Student: The target is Death domain-containing protein: MIQYLSQRENEVEHINSICFRLFDIWCERRCVTPLGYLMHCWPLVDSGPKAVRRVGETLRELRKWHQAELDSDVAAMLRELSDCVDEVLLRVVPEPPALRGIRLSS

The starting antibody Fv is: VH: QVQLVQSGAEVKKPGASVKVSCKASGYTFTDSYMHWVRQAPGQGLEWMGRIGPSPALLKYAPRLQDRVTMTRDTSTSTVYMELSSLRSEDTAVYYCARRVLYSREYFYWGQGTTVTVSS VL: DVVMTQSPLSLPVTLGQPASISCKSSQSILSVFGDERLNWFQQRPGQSPRRLIYEASKRDSGVPDRFSGSGSGTDFTLKISRVEAEDVGVYYCMQDLYFPQTFGQGTRLEIK

Here is the predicted structure of the unmutated complex.
């Protein structure tokens, strides 16, 4: 029980850390399109699987439609983010209620 | 170009513990995941767990989580795997393997450490 | 756990001929990002494993192009277009989408 919840919290915090780095990079480089995608899925409304899935799906669409605008370092960060999203979604079945948004709602 | 050098062979009795080290040559551990995989004699590969650049990225195989501990020392670029309460079934070659962050096309293995558990 | 099933388990091949190894997963290993999370490893006699293929079809750095991977969903294939003497060893598929990560049983490739 305790290990499961601690592991999930750590994984979601890592997702947030990658998203923070992407946000900083895209702000610094003035990359409006990738920032627009990120802002549709982040910050997370809660730590639930629906919010995490939206990050994965939104940024998959960014990669699919706008790959030419993604520098190699950003593309690598998106691949790591993909690993993290998959780990959260595919190891958590079923989802607990979405009352854990305190960390993710800001 | 990356070398992973593991500690030497060990012979242990049932009930003891073993701690295997894996030192990454010339690179910091914080740029990679370090996996541990074992192979019993004549058998296939079994994933044991991994330690990553942050505590959020530490995972153990569920079957082993009560007995395995993975730690790192970033100052020496060394990862340790400790397996306690050893059984004869734990006799295997233990490998560390490095996945480089942000470059999935690089995956490096240590030379292996033979651990023999016998009474 | 996701079960990875390889066939054949033993594969004798004549030098210079093609070889094909099948790997089937007990469930889809397609990520949310759309990548097939299937890896192929080679273990030569007496050596550590070496990854050949990641994401079902992408070769690792330094892997010869006679090695190719394909497949999707649950069905994956490793092909060697022309087997060389150095290709002798055991080949493992591995999925890294579901926890815990799991390997196939291995396919031993031998020269006839």
């Amino acid at each position: 029980m305790i290990q499961y919840l601690s592991q999930r919290e750590n994984e979601v915090e890592h997702i947030n850390s990658i998203c923070f780095r992407l946000f900083d990079i895209w702000c610094e480089r003035r990359c409006v399109t990738p920032l627009g995608y990120l802002m549709h899925c982040w910050p997370l409304v809660d730590s639930g699987p629906k919010a995490v899935r939206r990050v994965g799906e939104t940024l998959r669409e960014l990669r699919k439609w706008h790959q030419a605008e993604l520098d190699s370092d950003v593309a690598a960060m998106l691949r790591e983010l993909s690993d993290c999203v998959d780990e959260v979604l595919l190891r958590v079945v079923p989802e607990p209620p979405a009352l854990r948004g305190i960390r993710l709602s800001s | 170009q990356v070398q992973l050098v593991q500690s030497g062979a060990e012979v242990k009795k049932p009930g003891a513990s073993v701690k295997v080290s894996c030192k990454a040559s010339g690179y910091t551990f914080t740029d990679s995941y370090m996996h541990w995989v074992r192979q019993a004699p004549g058998q296939g590969l079994e994933w044991m767990g991994r330690i990553g650049p942050s505590p959020a990225l530490l995972k153990y195989a569920p079957r082993l989580q009560d007995r395995v501990t993975m730690t790192r020392d970033t100052s020496t670029s060394t990862v340790y795997m400790e397996l306690s309460s050893l059984r004869s079934e734990d006799t295997a070659v233990y490998y560390c393997a490095r996945r480089v962050l942000y470059s999935r096309e690089y995956f490096y293995w240590g030379q292996g450490t033979t651990v023999t558990v016998s009474s | 756990d996701v079960v990875m099933t390889q066939s054949p388990l033993s594969l004798p091949v004549t030098l210079g001929q093609p070889a094909s190894i099948s790997c089937k997963s007990s469930q889809s290993i397609l990520s949310v990002f759309g990548d097939e999370r299937l890896n192929w490893f080679q273990q030569r006699p007496g050596q550590s494993p070496r990854r050949l293929i990641y994401e079902a079809s992408k070769r690792d750095s330094g892997v010869p192009d006679r090695f190719s991977g394909s497949g999707s969903g649950t069905d994956f294939t490793l092909k060697i277009s022309r087997v060389e003497a150095e290709d002798v060893g055991v080949y493992y598929c591995m999925q890294d989408l579901y926890f815990p990560q799991t390997f196939g049983q291995g396919t031993r490739l031998e020269i006839k």

Tutor: Every structure and outcome here is a computed prediction, not a measurement.

Student: Numbering sequentially along the heavy (H:) and light (L:) chains, what does H:Ser54His + L:Ser31Asn do?

Tutor: It scores above the start and becomes the reference, the design that is built on. In CDR-L1, serine only grazes target Ser82 and Asp86, whereas asparagine's longer amide hydrogen-bonds to both. H:His54 in CDR-H2 just reaches target His14. The new bonds are a plausible cause, though neither substitution is isolated.

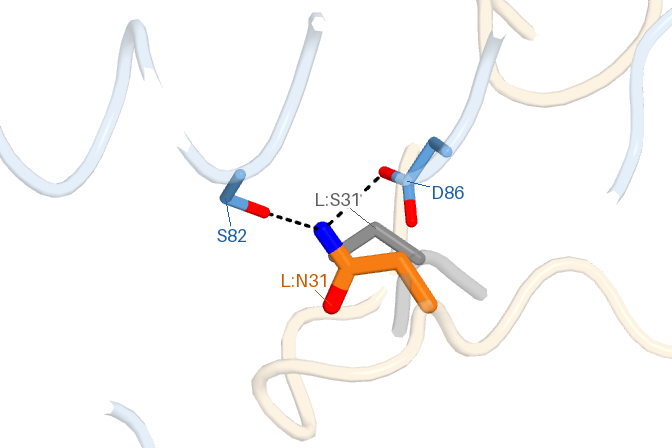
L:Ser31Asn beside target Ser82 and Asp86, with the old side chain gray, the new one orange and target residues blue. Dashes in these pictures mark polar contacts in a single prediction; the text counts only contacts that most of the models share.

Student: What about L:Arg37Tyr + L:Tyr98Asp?

Tutor: That scores far below the reference, with no reliable pose. Neutral tyrosine cannot keep arginine's salt bridges to target Asp83 and Asp86. In CDR-L3, aspartate replaces a ring lying against target Leu90 and Val93, greasy neighbors unlikely to suit a charge.

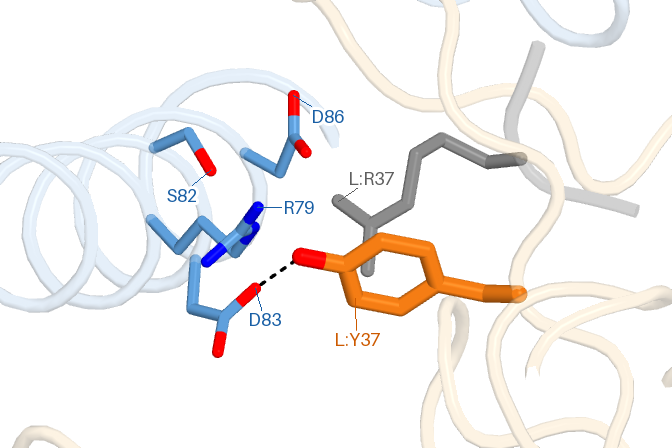
L:Arg37Tyr with target Arg79, Ser82, Asp83 and Asp86.

Student: And H:Pro53Tyr + L:Arg37Lys?

Tutor: This variant is predicted to bind more tightly and becomes the reference. Proline has no lasting contact, but tyrosine rests against target His14 and hydrogen-bonds to it and Glu80. Lysine keeps the bridge to target Asp83, though not Asp86. As the pose shifts, H:His54 gains a hydrogen bond to target Glu13, while H:Arg99 loses its bridge to target Glu80 and H:Tyr102 leaves target Arg21.

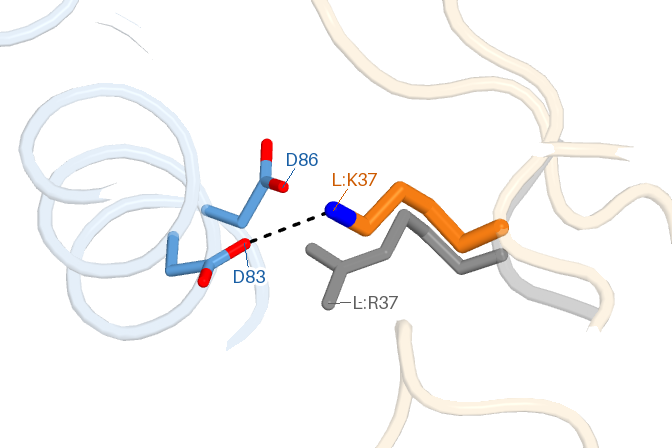
L:Arg37Lys with target Asp83 and Asp86.

Student: How does L:Asp35Gly + L:Leu97Val fare?

Tutor: It scores far below the reference and cannot be placed confidently. Glycine removes the carboxylate that pairs with target Arg63, and valine may be too short to match leucine's fit against target Asp86 and Leu90.

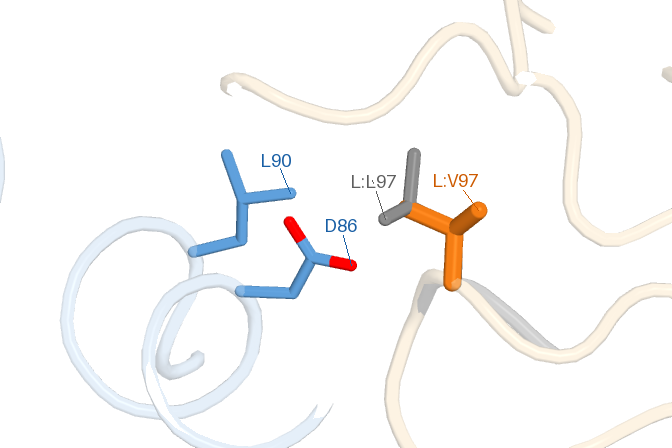
L:Leu97Val overlaid on the reference pose, with target Asp86 and Leu90.

Student: What happens with H:Pro55Trp + L:Leu97Tyr?

Tutor: Predicted binding is much weaker. Proline skims target Asn10, whereas tryptophan lies against target Gln3. L:Tyr97 keeps target Asp86 but loses Leu90. The antibody shifts, perhaps to accommodate the bulky rings, breaking the hydrogen bonds from H:Tyr53 to target Glu80 and from H:His54 to target Glu13.

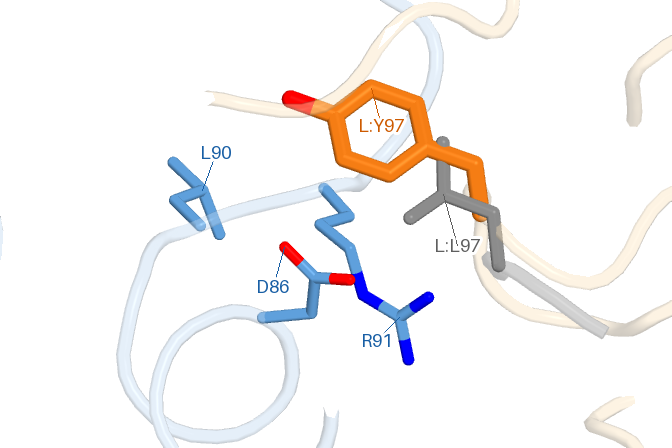
L:Leu97Tyr with target Asp86, Leu90 and Arg91.

Student: What about H:Ser103Gly + H:Glu105Arg + L:Phe33Tyr?

Tutor: It scores far below the reference, leaving the pose uncertain. In CDR-H3, H:Ser103 hardly meets the target, but H:Glu105 pairs with target Arg79, which arginine would probably repel. L:Phe33 nestles among target Gly56, Leu59, Arg60, Ser82 and Val85, where an added hydroxyl may fit poorly.

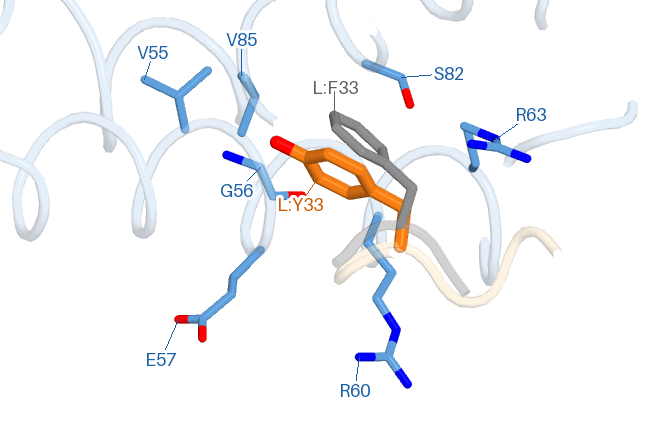
L:Phe33Tyr overlaid on the reference pose, near target Gly56, Arg60, Ser82 and Val85.

Student: And H:Tyr53Thr + L:Phe33Asn?

Tutor: This pair is predicted to bind far more weakly, and no dependable pose emerges. Both rings give way to small polar groups. Threonine probably cannot span target His14 and Glu80, and asparagine would leave phenylalanine's niche by target Leu59 underfilled.

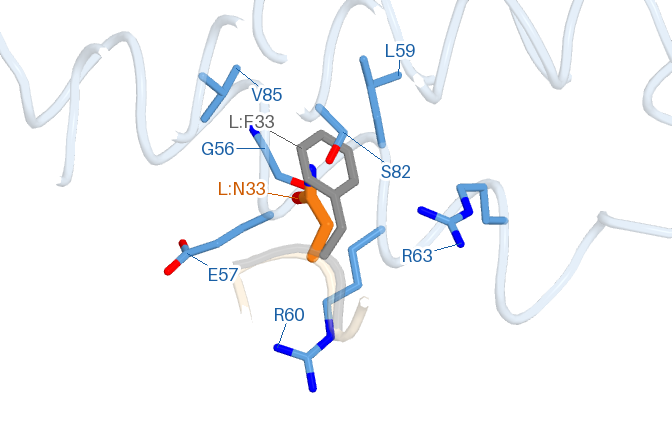
L:Phe33Asn overlaid on the reference pose, near target Gly56, Leu59, Arg60 and Val85.

Student: How does H:Leu57Phe + H:Ser103Gly + L:Leu97Ser compare?

Tutor: It scores far below the reference, without a trustworthy pose. Phenylalanine may crowd target His14, where H:Leu57 rests, and glycine may loosen CDR-H3. Serine gives up the nonpolar bulk that L:Leu97 sets against target Leu90.

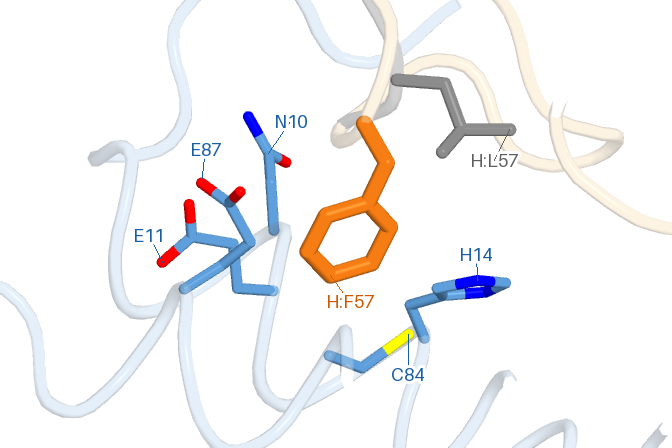
H:Leu57Phe near target Asn10, Glu11, His14 and Glu87.

Student: What does H:Ser103Pro + L:Val32Gly + L:Asp35Pro do?

Tutor: Much weaker binding is predicted, with the placement unresolved. CDR-L1 loses both the valine touching target Leu89 and the aspartate paired with target Arg63. The prolines could also distort their loops.

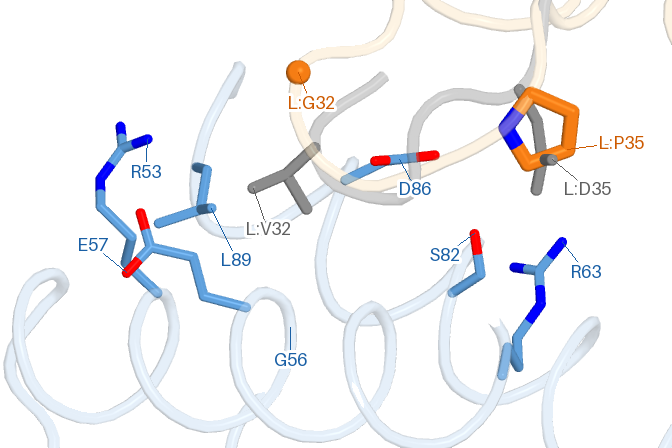
L:Val32Gly + L:Asp35Pro overlaid on the reference pose, near target Gly56, Arg63 and Leu89.

Student: And L:Asn31His + L:Phe33Tyr?

Tutor: That scores far below the reference, again with no convincing pose. Histidine's ring may not reproduce asparagine's hydrogen bonds to target Ser82 and Asp86. L:Tyr33 accompanies another large drop, which casts suspicion on its hydroxyl without isolating it.

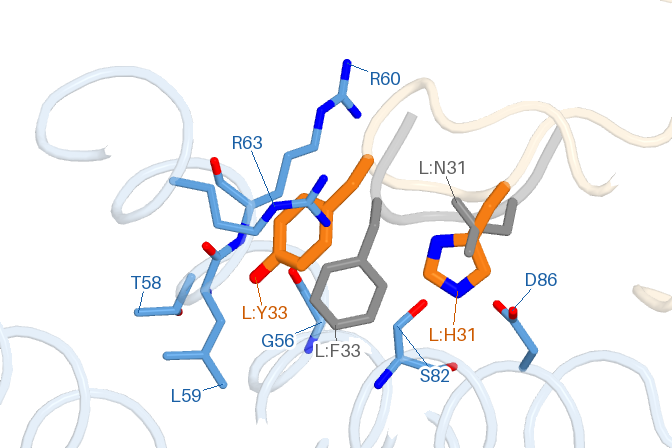
L:Asn31His + L:Phe33Tyr overlaid on the reference pose, near target Leu59, Arg60, Ser82 and Asp86.

Student: What about H:Thr28Ser + H:Thr30Ala + H:Tyr33Ile?

Tutor: It scores about level with the reference, which stays. Neither CDR-H1 threonine steadily touches the target, and H:Ile33 trades tyrosine's faint contact with target Asp83 for one with Glu80. These side chains seem to contribute little in this pose.

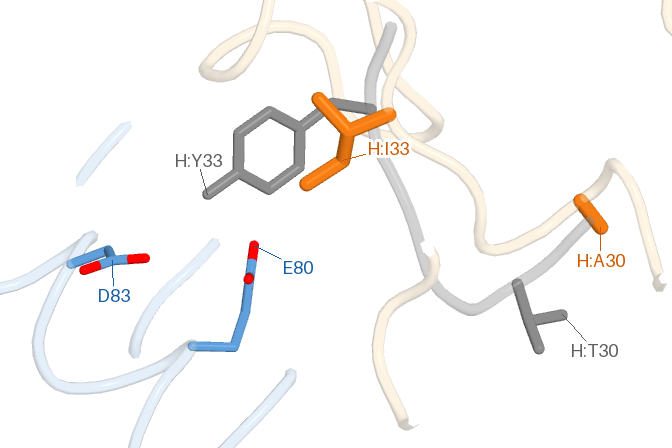
H:Thr30Ala + H:Tyr33Ile with target Glu80 and Asp83.

Student: How does H:Ser103Asp + L:Lys37His fare?

Tutor: It is predicted to bind more weakly. Aspartate loses serine's glancing contact with target Ser72. Histidine, shorter than lysine and mostly neutral, only brushes target Asp83 and Asp86, forming no salt bridge. The pose moves, and L:Asn31, L:Val32 and L:Phe33 each lose contacts.

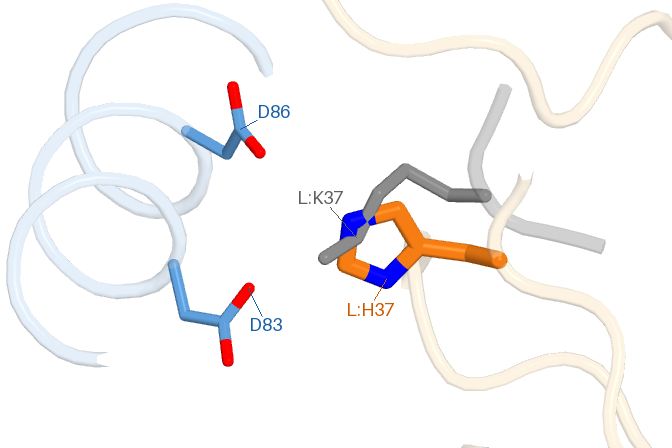
L:Lys37His with target Asp83 and Asp86.

Student: What happens with L:Asn31Gln + L:Tyr98Met?

Tutor: The variant scores far below the reference and has no reliable placement. Glutamine keeps the amide, but its extra length may misalign the bonds to target Ser82 and Asp86. Methionine replaces the flat ring against target Leu90 with a flexible chain.

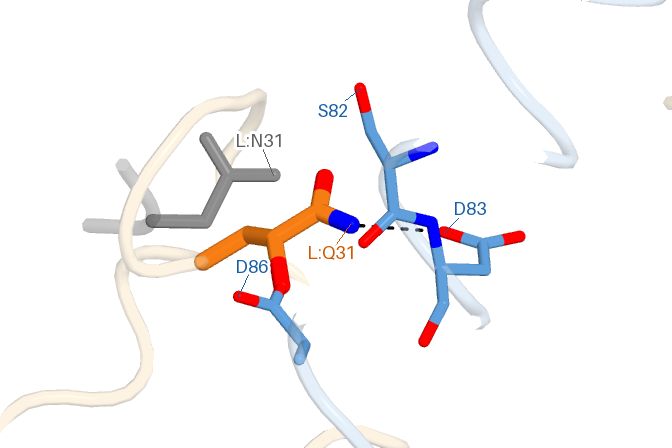
L:Asn31Gln with target Ser82, Asp83 and Asp86.

Student: And H:Tyr106Met + L:Gly34Glu + L:Tyr98His?

Tutor: Predicted binding is tighter, making this the reference. Where glycine has no steady partner, L:Glu34 lies against target Arg60, and their opposite charges may explain the gain. Histidine touches target Leu90 more lightly than tyrosine does, and neither H:Tyr106 nor its replacement steadily engages the target.

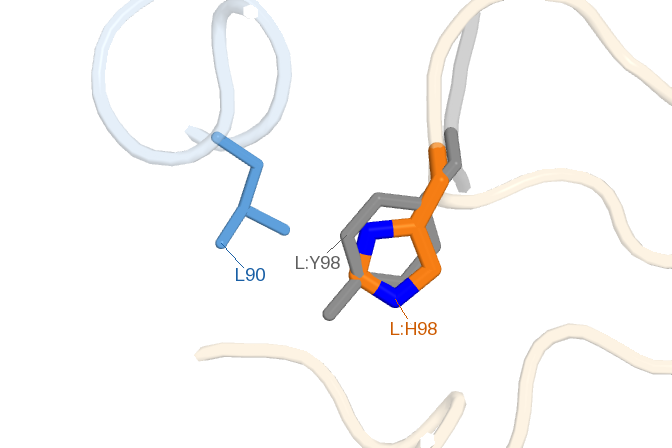
L:Tyr98His with target Leu90.

Student: What about L:Ile29Leu + L:Phe99Leu?

Tutor: It scores above the reference and replaces it. L:Ile29 has no lasting target contact, L:Phe99 merely grazes target Val92, and neither leucine finds a steady partner. The contacts do not explain this gain.

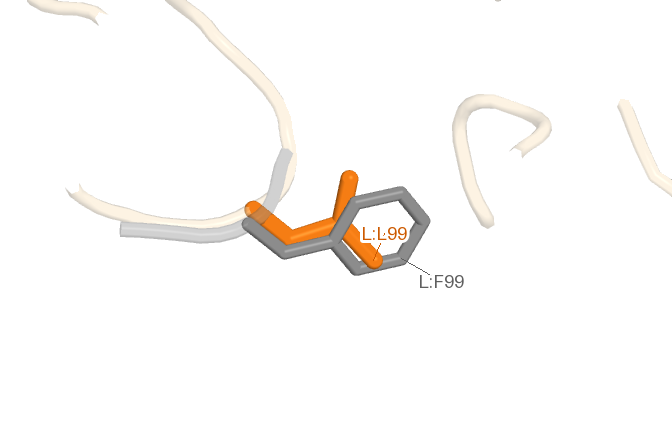
L:Phe99Leu, with no target residue close enough to draw.

Student: Which design is best overall?

Tutor: That last variant, which scores far above the start and has a confidently predicted interface: VH: QVQLVQSGAEVKKPGASVKVSCKASGYTFTDSYMHWVRQAPGQGLEWMGRIGYHPALLKYAPRLQDRVTMTRDTSTSTVYMELSSLRSEDTAVYYCARRVLYSREMFYWGQGTTVTVSS VL: DVVMTQSPLSLPVTLGQPASISCKSSQSLLNVFEDEKLNWFQQRPGQSPRRLIYEASKRDSGVPDRFSGSGSGTDFTLKISRVEAEDVGVYYCMQDLHLPQTFGQGTRLEIK

It carries H:Pro53Tyr + H:Ser54His + H:Tyr106Met + L:Ile29Leu + L:Ser31Asn + L:Gly34Glu + L:Arg37Lys + L:Tyr98His + L:Phe99Leu.

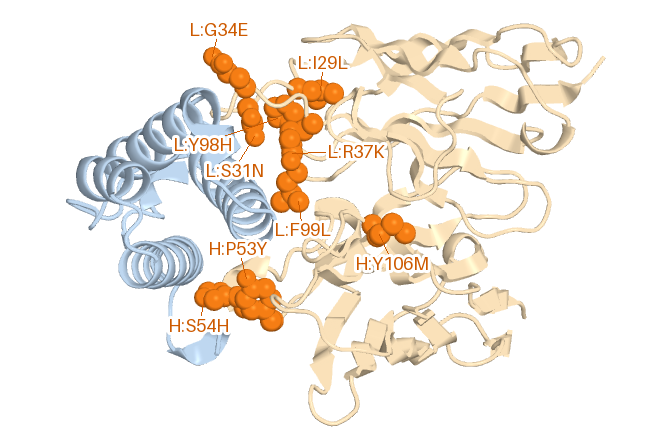
The final complex, with the target pale blue, the binder pale orange and side chains that differ from the start as orange spheres.

Student: So what does this target want from a binder?

Tutor: The predictions favor matched charges across its helical face. Acidic L:Glu34, L:Asp35 and H:Glu105 pair with target Arg60, Arg63 and Arg79, respectively. Basic L:Lys37 and H:Arg99 meet target Asp83, while H:Arg50 and H:Lys59 meet target Glu87 and Glu11.

They also favor hydrogen-bonding groups of suitable reach: a short amide at L:Asn31 for target Ser82 and Asp86, and polar rings at H:Tyr53 and H:His54 around target Glu13, His14 and Glu80. Nonpolar packing comes from L:Phe33 beside target Leu59, L:Val32 beside target Leu89, and L:Leu97 against target Leu90.

They disfavor variants that remove or reverse the charges facing target Arg63, Arg79 or Asp83, enlarge L:Asn31, make L:Phe33 more polar or resize L:Leu97. Since every variant combines substitutions, each single-position preference remains an inference.